# Mutating a minibinder against a fungal membrane protein

A lone lysine stood out as the only charged residue in a site built mostly from hydrophobic side chains, alanines and glycines. That largely helical site belonged to an integral membrane protein from Sordariomycetidae, of which the target sequence may be one domain. All structures and binding outcomes here came from computation rather than experiment.

Target sequence: MASRQFFDPLVLLRVAPLVTTSASLWYSVDQFGLYTLLLGPRLRETAAQLLPGWWQVNLAPGLAAIFGLYGVSIGAGVANLLYKGGVGASRLYGYGAAFALSHFLFVPAVMYKIKAMVDDEPKGEAPAHQRRWLNVHVVRSLISDLPGFLCFLFAVTQSLKAV

Starting binder, 88 residues: PPPLTPMEVFQDLFVDAEEENPEVVIGGVAGAAAVNTFFVTAVETGGDVEEIIAEAIKAAEAAEESVRETARIFSELRERRLRRRARQ

Computed backbone of the complex, before any changes:
Amino acid sequence: MASRQFFDPLVLLRVAPLVTTSASLWYSVDQFGLYTLLLGPRLRETAAQLLPGWWQVNLAPGLAAIFGLYGVSIGAGVANLLYKGGVGASRLYGYGAAFALSHFLFVPAVMYKIKAMVDDEPKGEAPAHQRRWLNVHVVRSLISDLPGFLCFLFAVTQSLKAV
Amino acid sequence: PPPLTPMEVFQDLFVDAEEENPEVVIGGVAGAAAVNTFFVTAVETGGDVEEIIAEAIKAAEAAEESVRETARIFSELRERRLRRRARQ
């Protein structure tokens, strides 16, 4: 059986940032749900004890997830913007990449909260820092992640229509 | 002493993460580089698997080197900052 390629390499490039921003958006929703439950009154003392150690362990996987998902979303978005065959939807790929990149504008706000939790400073106040982190997270999701996802969704639908 | 800047906080957290688990940090960055290179090379070569794999590996290796160099630079900047503040 000769190569049966059901995927055009260009179609893969067109869809790639939609897949990674979909993953990013779900990750964002899951984090919202998880930390909202963790900060509930039933778990308050557990959260105060857990969060410093949790963020110490989560630093490397967290950076890996951020660089991995947003690296692909931005890189593939830019490749789609610059690749000649994407003319019909190329503005939307550019806007999607810009929204994905804007995720990093929230780094200062997020990093201070994470450092405060890792250091447990003031002692026992990690849940308050987690709440502040969560507030930034919601704003970031609505301003960056959701618009980025929508840009790539419409870019893909328009790219497929133009074929 | 004055509070850390956002960049100094990021540098400290990045160095801590890389020291804790360098392979995970490298994997994230190198993975993104390899995947992006996979898509672009696949389009450019029409799906030449041997060239796609070669270019993706090269991109991942370049990304690994970049992460290690970044960690070294950030660690040095942190050390210089700590020495400067100790003199004050």
């Amino acid at each position: 059986m000769a190569s049966r390629q059901f995927f055009d390499p260009l179609v893969l490039l067109r869809v790639a940032p939609l897949v990674t921003t979909s993953a990013s958006l779900w990750y964002s929703v899951d984090q919202f749900g998880l930390y909202t439950l963790l900060l509930g009154p039933r778990l308050r003392e557990t959260a105060a004890q857990l969060l410093p150690g949790w963020w110490q362990v989560n630093l490397a996987p967290g950076l890996a997830a951020i660089f991995g998902l947003y690296g692909v979303s931005i890189g593939a978005g830019v490749a789609n913007l610059l690749y000649k065959g994407g003319v019909g939807a190329s503005r939307l790929y550019g806007y999607g990449a810009a929204f994905a990149l804007s995720h990093f504008l929230f780094v200062p706000a997020v990093m201070y909260k994470i450092k405060a939790m890792v250091d447990d400073e003031p002692k026992g106040e990690a849940p308050a820092h987690q709440r502040r982190w969560l507030n930034v997270h919601v704003v970031r999701s609505l301003i960056s992640d959701l618009p980025g996802f929508l840009c790539f969704l419409f870019a893909v639908t328009q790219s497929l229509k133009a074929v | 002493p004055p509070p850390l800047t956002p960049m100094e906080v990021f540098q400290d957290l990045f160095v801590d993460a890389e020291e804790e688990n360098p392979e995970v940090v490298i994997g994230g960055v190198a993975g993104a580089a390899a995947v992006n290179t996979f898509f672009v090379t696949a389009v450019e070569t029409g799906g030449d698997v041997e060239e796609i794999i070669a270019e993706a590996i090269k991109a991942a290796e370049a990304a690994e080197e970049s992460v290690r160099e970044t960690a070294r630079i950030f660690s040095e900047l942190r050390e210089r900052r700590l020495r400067r503040r100790a003199r004050q």

Binder helix 1 lay along target L59, M111, Y112 and the lysine, K115. Helix 2 ran from target A60 past G68, G71 and G75 to P9, L13 and Y83. Each design was made from, and compared with, the best so far, called the parent sequence. All mutations were in the binder.

## Design 1: P6N and G28Y

The predicted binding call for P6N with G28Y was a large loss, and no reliable pose emerged. In helix 1, P6 had rested against target P108 and Y112, nonpolar contacts that asparagine would imitate poorly. In helix 2, G28 had only grazed target A64, F67 and G68, where tyrosine may have lacked room. Either mutation could have been responsible.

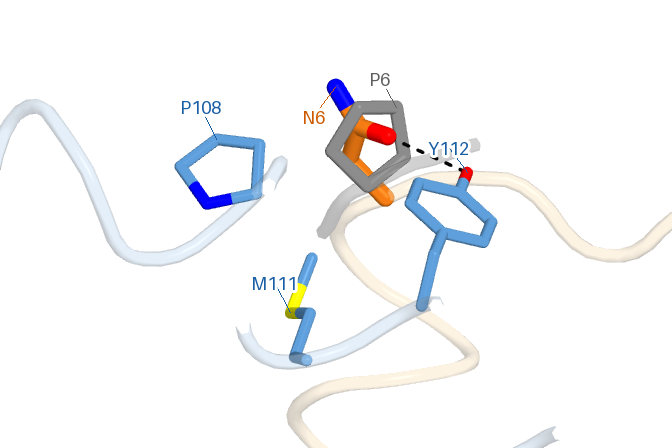
Binder P6N near target P108, M111 and Y112, with the old side chain gray, the new one orange and target residues blue. In every panel, a dashed line is a polar contact in that particular model; the text goes by what most predictions agree on, which may be fewer bonds.

## Design 2: G28I

With G28I, predicted binding came out far weaker than for the parent sequence. The model could not place this binder confidently. Glycine's faint contact with target A64, F67 and G68 probably marked a close approach between helices, too tight for isoleucine or the earlier tyrosine.

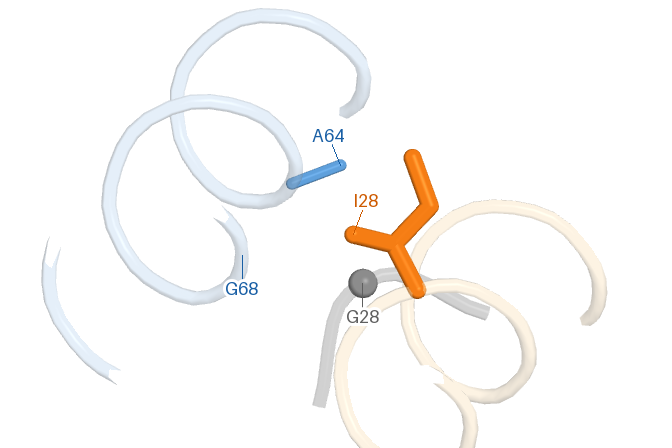
Binder G28I beside target A64 and G68.

## Design 3: N36A and V43F

Following N36A and V43F, both in helix 2, predicted affinity decreased sharply. N36 had lain against target G75 and hydrogen-bonded to the backbone of G71 and A76, which alanine's side chain cannot do. V43 had nestled among target P9, L10, L13 and Y83, perhaps too snugly for a phenyl ring to replace it. The resulting pose was uncertain, and the two effects could not be separated.

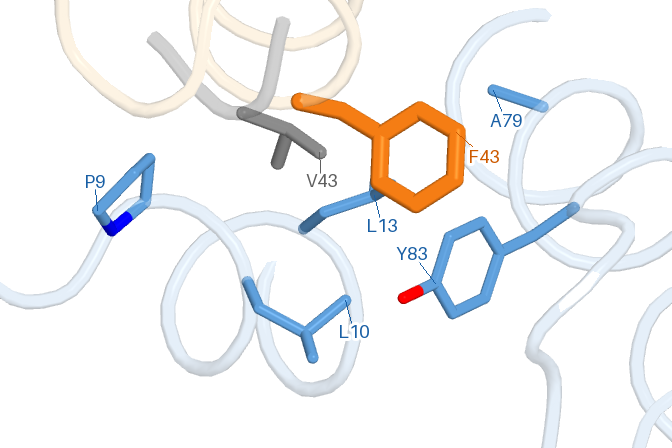
Binder V43F among target P9, L10, L13, A79 and Y83.

## Design 4: F10Y and A42I

F10Y and A42I were evaluated together, and the computed call was strongly unfavorable, with no dependable pose. F10 in helix 1 had contacted target M111, and tyrosine brought a hydroxyl to that greasy surface. A42 in helix 2 had just brushed target P9. A poorly satisfied hydroxyl or a crowded isoleucine could each have explained the loss.

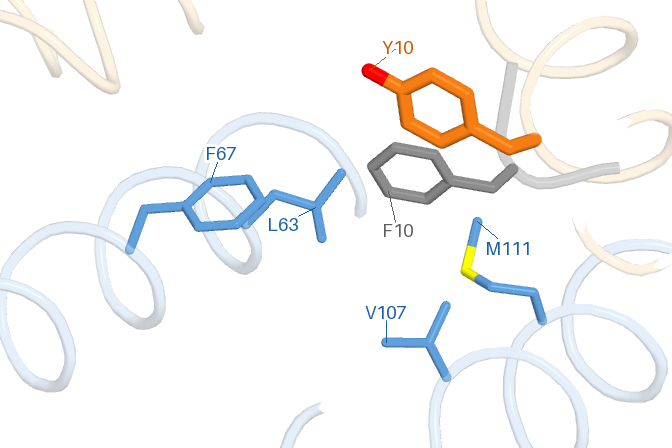
Binder F10Y near target L63, F67, V107 and M111.

## Design 5: A32L

As I read the prediction, A32L was a major loss for binding. The helix 2 alanine had fitted against target G68 and G71, whereas the leucine variant had no trustworthy placement. Glycines leave a shallow surface that lets a neighboring helix come close, and leucine probably held the two apart.

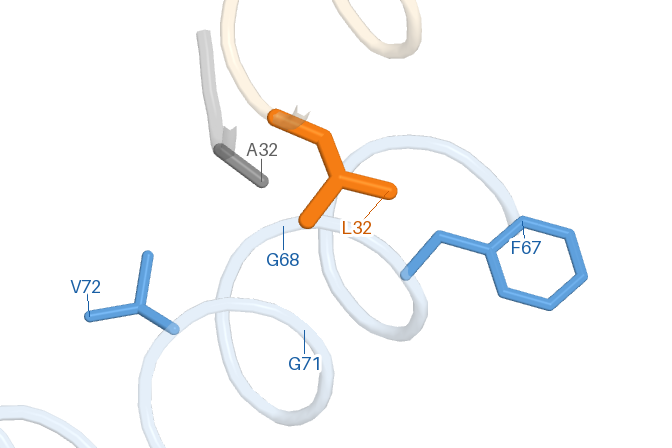
Binder A32L facing target F67, G68, G71 and V72.

## Design 6: A17L and N36F

The computed call for A17L with N36F was a steep loss, and the binding mode became uncertain. A17 in helix 1 had sat against target L59 and A60, where leucine might not fit. N36F gave up the hydrogen bonds to the backbone of target G71 and A76 and added bulk beside G75. Both replacements of N36 had removed its amide, although neither was tested alone.

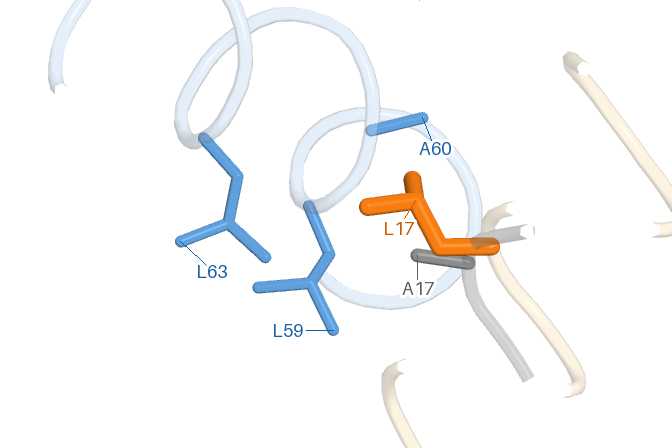
Binder A17L next to target L59, A60 and L63.

## Design 7: R81L

With R81L, modelled binding came out stronger, and this design became the parent sequence. Neither arginine nor leucine at this helix 3 position made steady contact with the target, so the contacts did not explain the gain. An effect on the binder's own fold was possible.

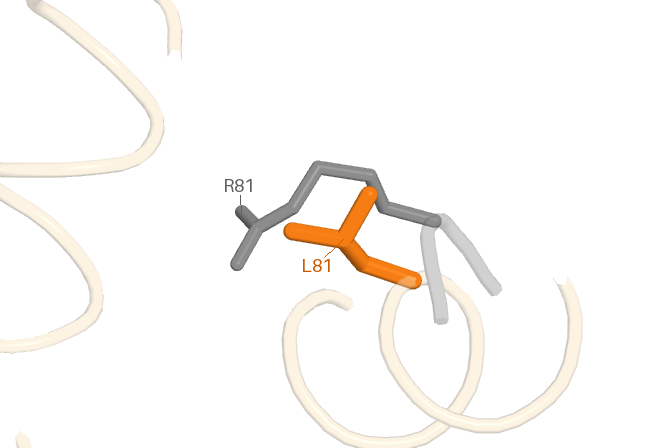
Binder R81L, with no target residue close enough to be drawn.

## Design 8: D12H and A32G

Predicted affinity after D12H and A32G fell far below that of the new parent sequence, and no convincing pose remained. In the parent, D12 in helix 1 formed a salt bridge with target K115, and histidine lacked the negative charge for it. A32G removed the methyl group that met target G68 and G71, and glycine also tends to loosen helices. Alanine may have been just the right size, but this pair could not establish that.

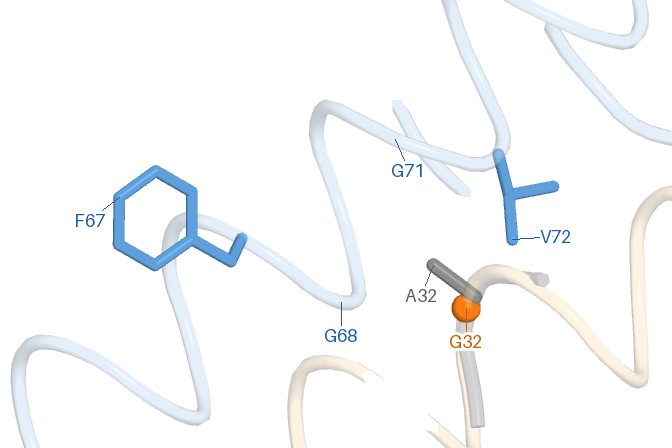
Binder A32G opposite target F67, G68, G71 and V72.

## Design 9: L13E and G47N

L13E and G47N were assessed as a pair, and the predicted effect was highly unfavorable. Binder L13 in helix 1 had reached target L59, M111, I114 and K115, while G47, in a loop, had only skimmed target P9. The variant could not be positioned reliably. Despite the nearby lysine, a carboxylate probably suited this mostly hydrophobic pocket poorly, though G47N may have contributed.

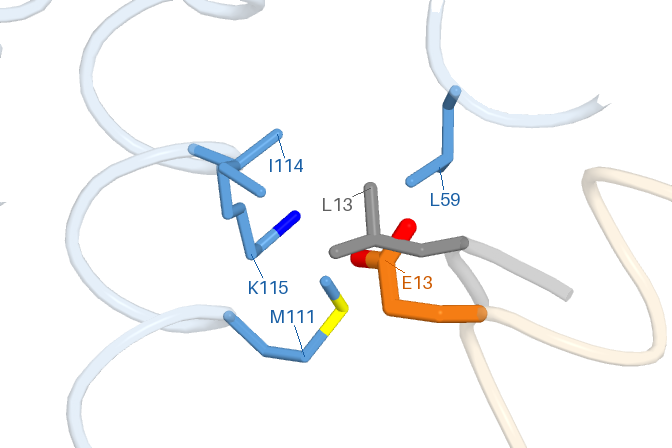
Binder L13E among target L59, M111, I114 and K115.

## Design 10: L13W

To my eye, the model made L13W a large loss for binding. Tryptophan kept leucine's contacts with target L59 and M111 and reached I66, but lost I114 and K115. Binder F14 gained contact with target L63, while binder V9 lost target K115 and binder G46 lost a backbone hydrogen bond to target Q5. The large ring seemed to shift the interface, suggesting that shape mattered here as well as hydrophobicity.

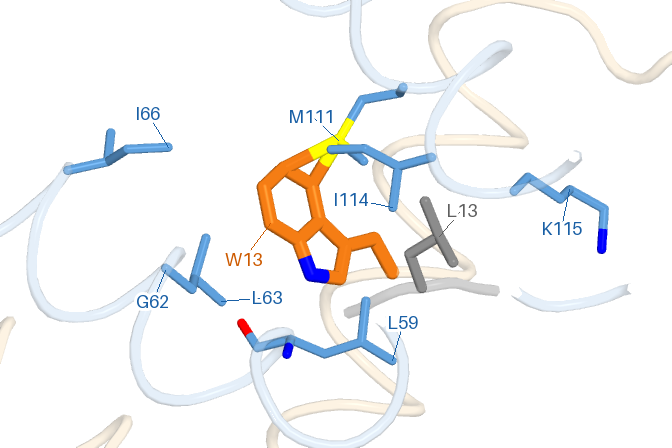
Binder L13W with target residues including L59, I66, M111, I114 and K115.

## Design 11: F14H

The predicted call for F14H was a heavy loss, with no well-defined complex. In the parent sequence, this helix 1 phenylalanine touched target L63 and F67 only lightly, which hardly accounted for so large an effect. The more polar histidine may have suited those neighbors poorly or disturbed the binder's own packing.

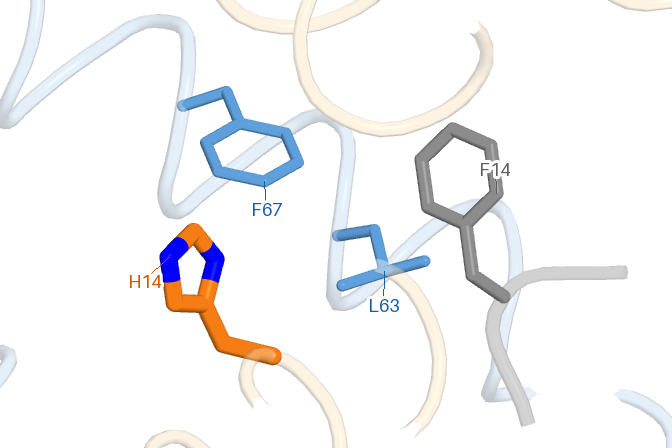
Binder F14H, laid onto the earlier design's pose, near target L63 and F67.

## Design 12: D12Y and L13I

With D12Y and L13I, computed binding came out much weaker, and the pose was unresolved. Tyrosine could not reproduce the salt bridge from D12 to target K115. Isoleucine kept the hydrophobic character of binder L13 but branched closer to the backbone, possibly spoiling its fit against target L59, M111 and I114. Neither explanation was isolated.

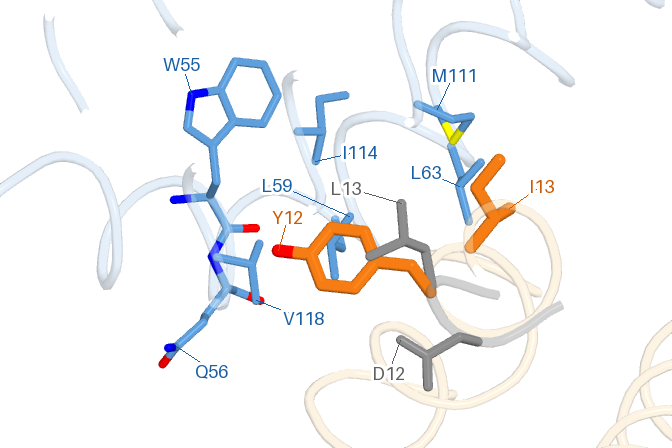
Binder L13I and D12Y, laid onto the earlier design's pose, with target residues including Q56, L59, M111, I114 and V118.

## Design 13: V29N and V43I

Following V29N and V43I, expected affinity dropped steeply. V29 in helix 2 had leaned on target F67, an aromatic ring with little to offer asparagine's amide. V43I added one carbon in the pocket formed by target P9, L10, L13 and Y83. Without a credible pose, I could not tell whether polarity, crowding or both were at work.

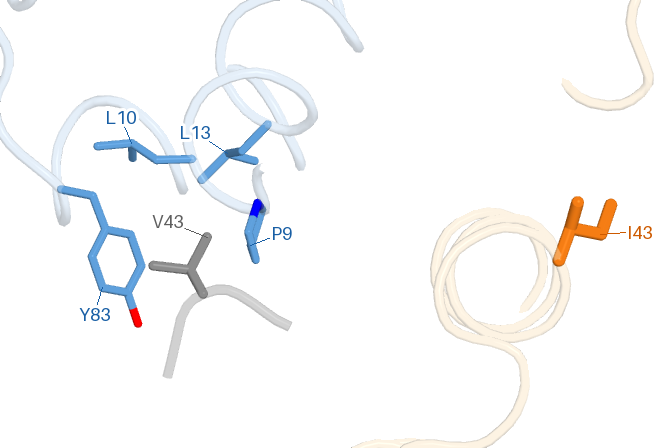
Binder V43I, laid onto the earlier design's pose, among target P9, L10, L13 and Y83.

## Design 14: V43P and L81R

V43P was evaluated with L81R, and the modelled call was very unfavorable. Proline retained target P9, L10 and L13 but lost Y83. Binder F39 gained target V72 and lost target L13, binder A32 lost target G71, and binder G46 lost its hydrogen bond to target Q5. Proline, lacking a backbone NH, may have distorted helix 2. However, L81R, still without steady target contact, also undid the earlier gain, so proline could not take all the blame.

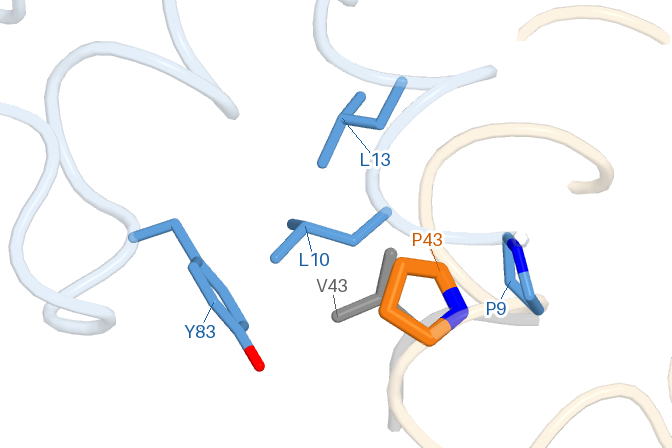
Binder V43P beside target P9, L10, L13 and Y83.

## Design 15: P6K and G28F

My reading was that P6K with G28F was a severe predicted loss, leaving no secure pose. Lysine replaced the compact ring that had met target P108 and Y112. Phenylalanine put bulk where G28 had narrowly cleared target A64, F67 and G68. Crowding would fit all three replacements of G28, so the cost of P6K itself remained unknown.

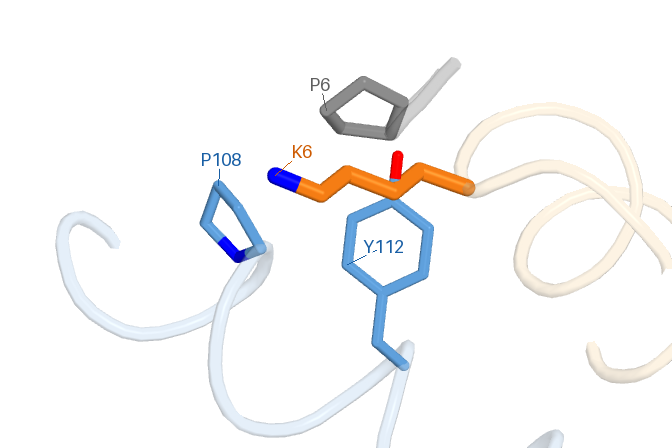
Binder P6K, laid onto the earlier design's pose, near target P108 and Y112.

## Design 16: I53V and L77D

The predicted binding call for I53V with L77D was a gain, and both were carried into the parent sequence. Neither helix 3 position had steady target contact before or after, so the contacts left the improvement unexplained. Binder G46 even lost its backbone hydrogen bond to target Q5, suggesting that this bond was dispensable and a poor explanation for the losses in designs 10 and 14.

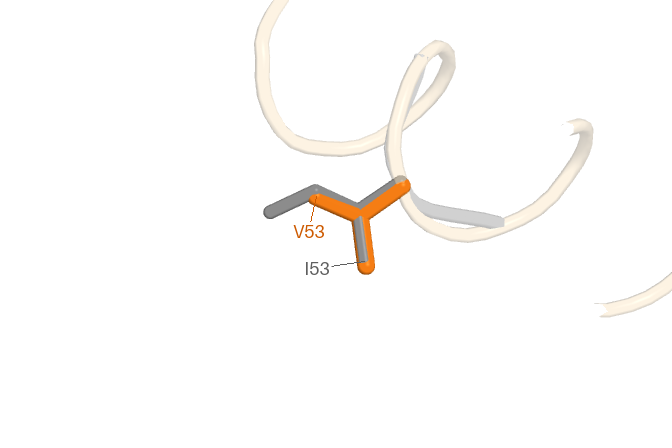
Binder I53V, with no target residue near enough to be drawn.

## Design 17: V9M and V29L

With V9M and V29L, predicted binding came out far weaker than for the updated parent sequence, and the binder's placement was doubtful. V9 in helix 1 had fitted against target M111, Y112 and K115, and V29 against target F67. Both replacements were hydrophobic but longer. One or both positions may have needed valine's compact shape, which would also fit the earlier result with V29N.

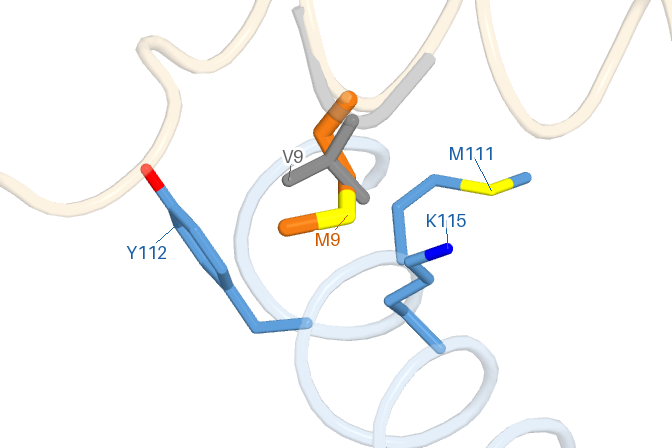
Binder V9M against target M111, Y112 and K115.

## Design 18: E18M and F39I

Predicted affinity following E18M and F39I increased, and both mutations were kept. Position 18 in helix 1 made no steady target contact as either residue. In helix 2, F39 had touched target L12, L13 and A16, and isoleucine retained the two leucines while giving up A16. A smaller aliphatic side chain may have sat more comfortably there, but neither mutation could be credited alone.

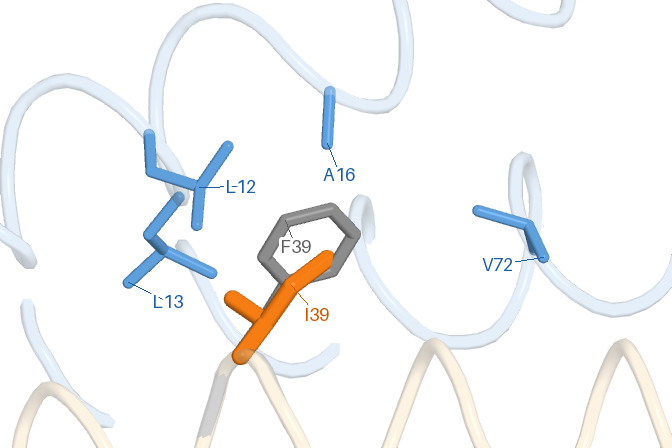
Binder F39I near target L12, L13, A16 and V72.

## The final design and what the target favored

Design 18 was the best overall, carrying E18M, F39I, I53V, L77D and R81L. Its modelled interface was confident, and its predicted binding was far better than at the start.

Final sequence: PPPLTPMEVFQDLFVDAMEENPEVVIGGVAGAAAVNTFIVTAVETGGDVEEIVAEAIKAAEAAEESVRETARIFSEDRERLLRRRARQ

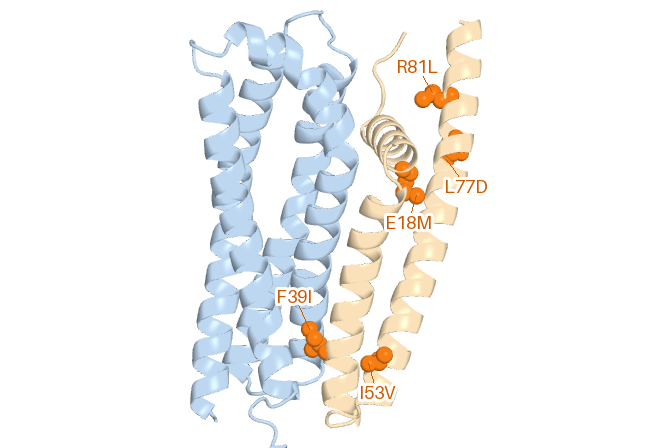
The whole final complex, with the target pale blue, the binder pale orange and side chains that differ from the start as orange spheres.

Along binder helix 1, the predictions favored leucine at 13 for the pocket of target L59, M111, I114 and K115, with aspartate at 12 pairing with the lysine. Binder P6 and V9 supplied compact nonpolar contacts around target Y112, A17 fitted against target L59 and A60, and F10 now met target F67. Phenylalanine was preferred to histidine at binder position 14.

Along helix 2, they favored glycine at 28 and alanine at 32 opposite the target's glycine-rich face, with asparagine at 36 hydrogen-bonding to the backbone of target G71. Binder valines 24, 25, 29 and 35 covered target A60, P61, F67 and V72. Farther along, binder F38, I39, A42 and V43 gave a hydrophobic match to target P9, L10, L12 and L13, while binder V40, V43 and E44 met target Y83, the glutamate through a hydrogen bond.

The clearest things to avoid, each predicted from a single mutation, were added bulk at binder positions 28 and 32, tryptophan at 13 and histidine at 14. Paired mutations argued more tentatively against replacing binder D12, N36 or the valines at 9, 29 and 43. Four of the five retained mutations lay at positions without steady target contact, so the predictions favored preserving the close, mostly nonpolar fit and refining the binder around it.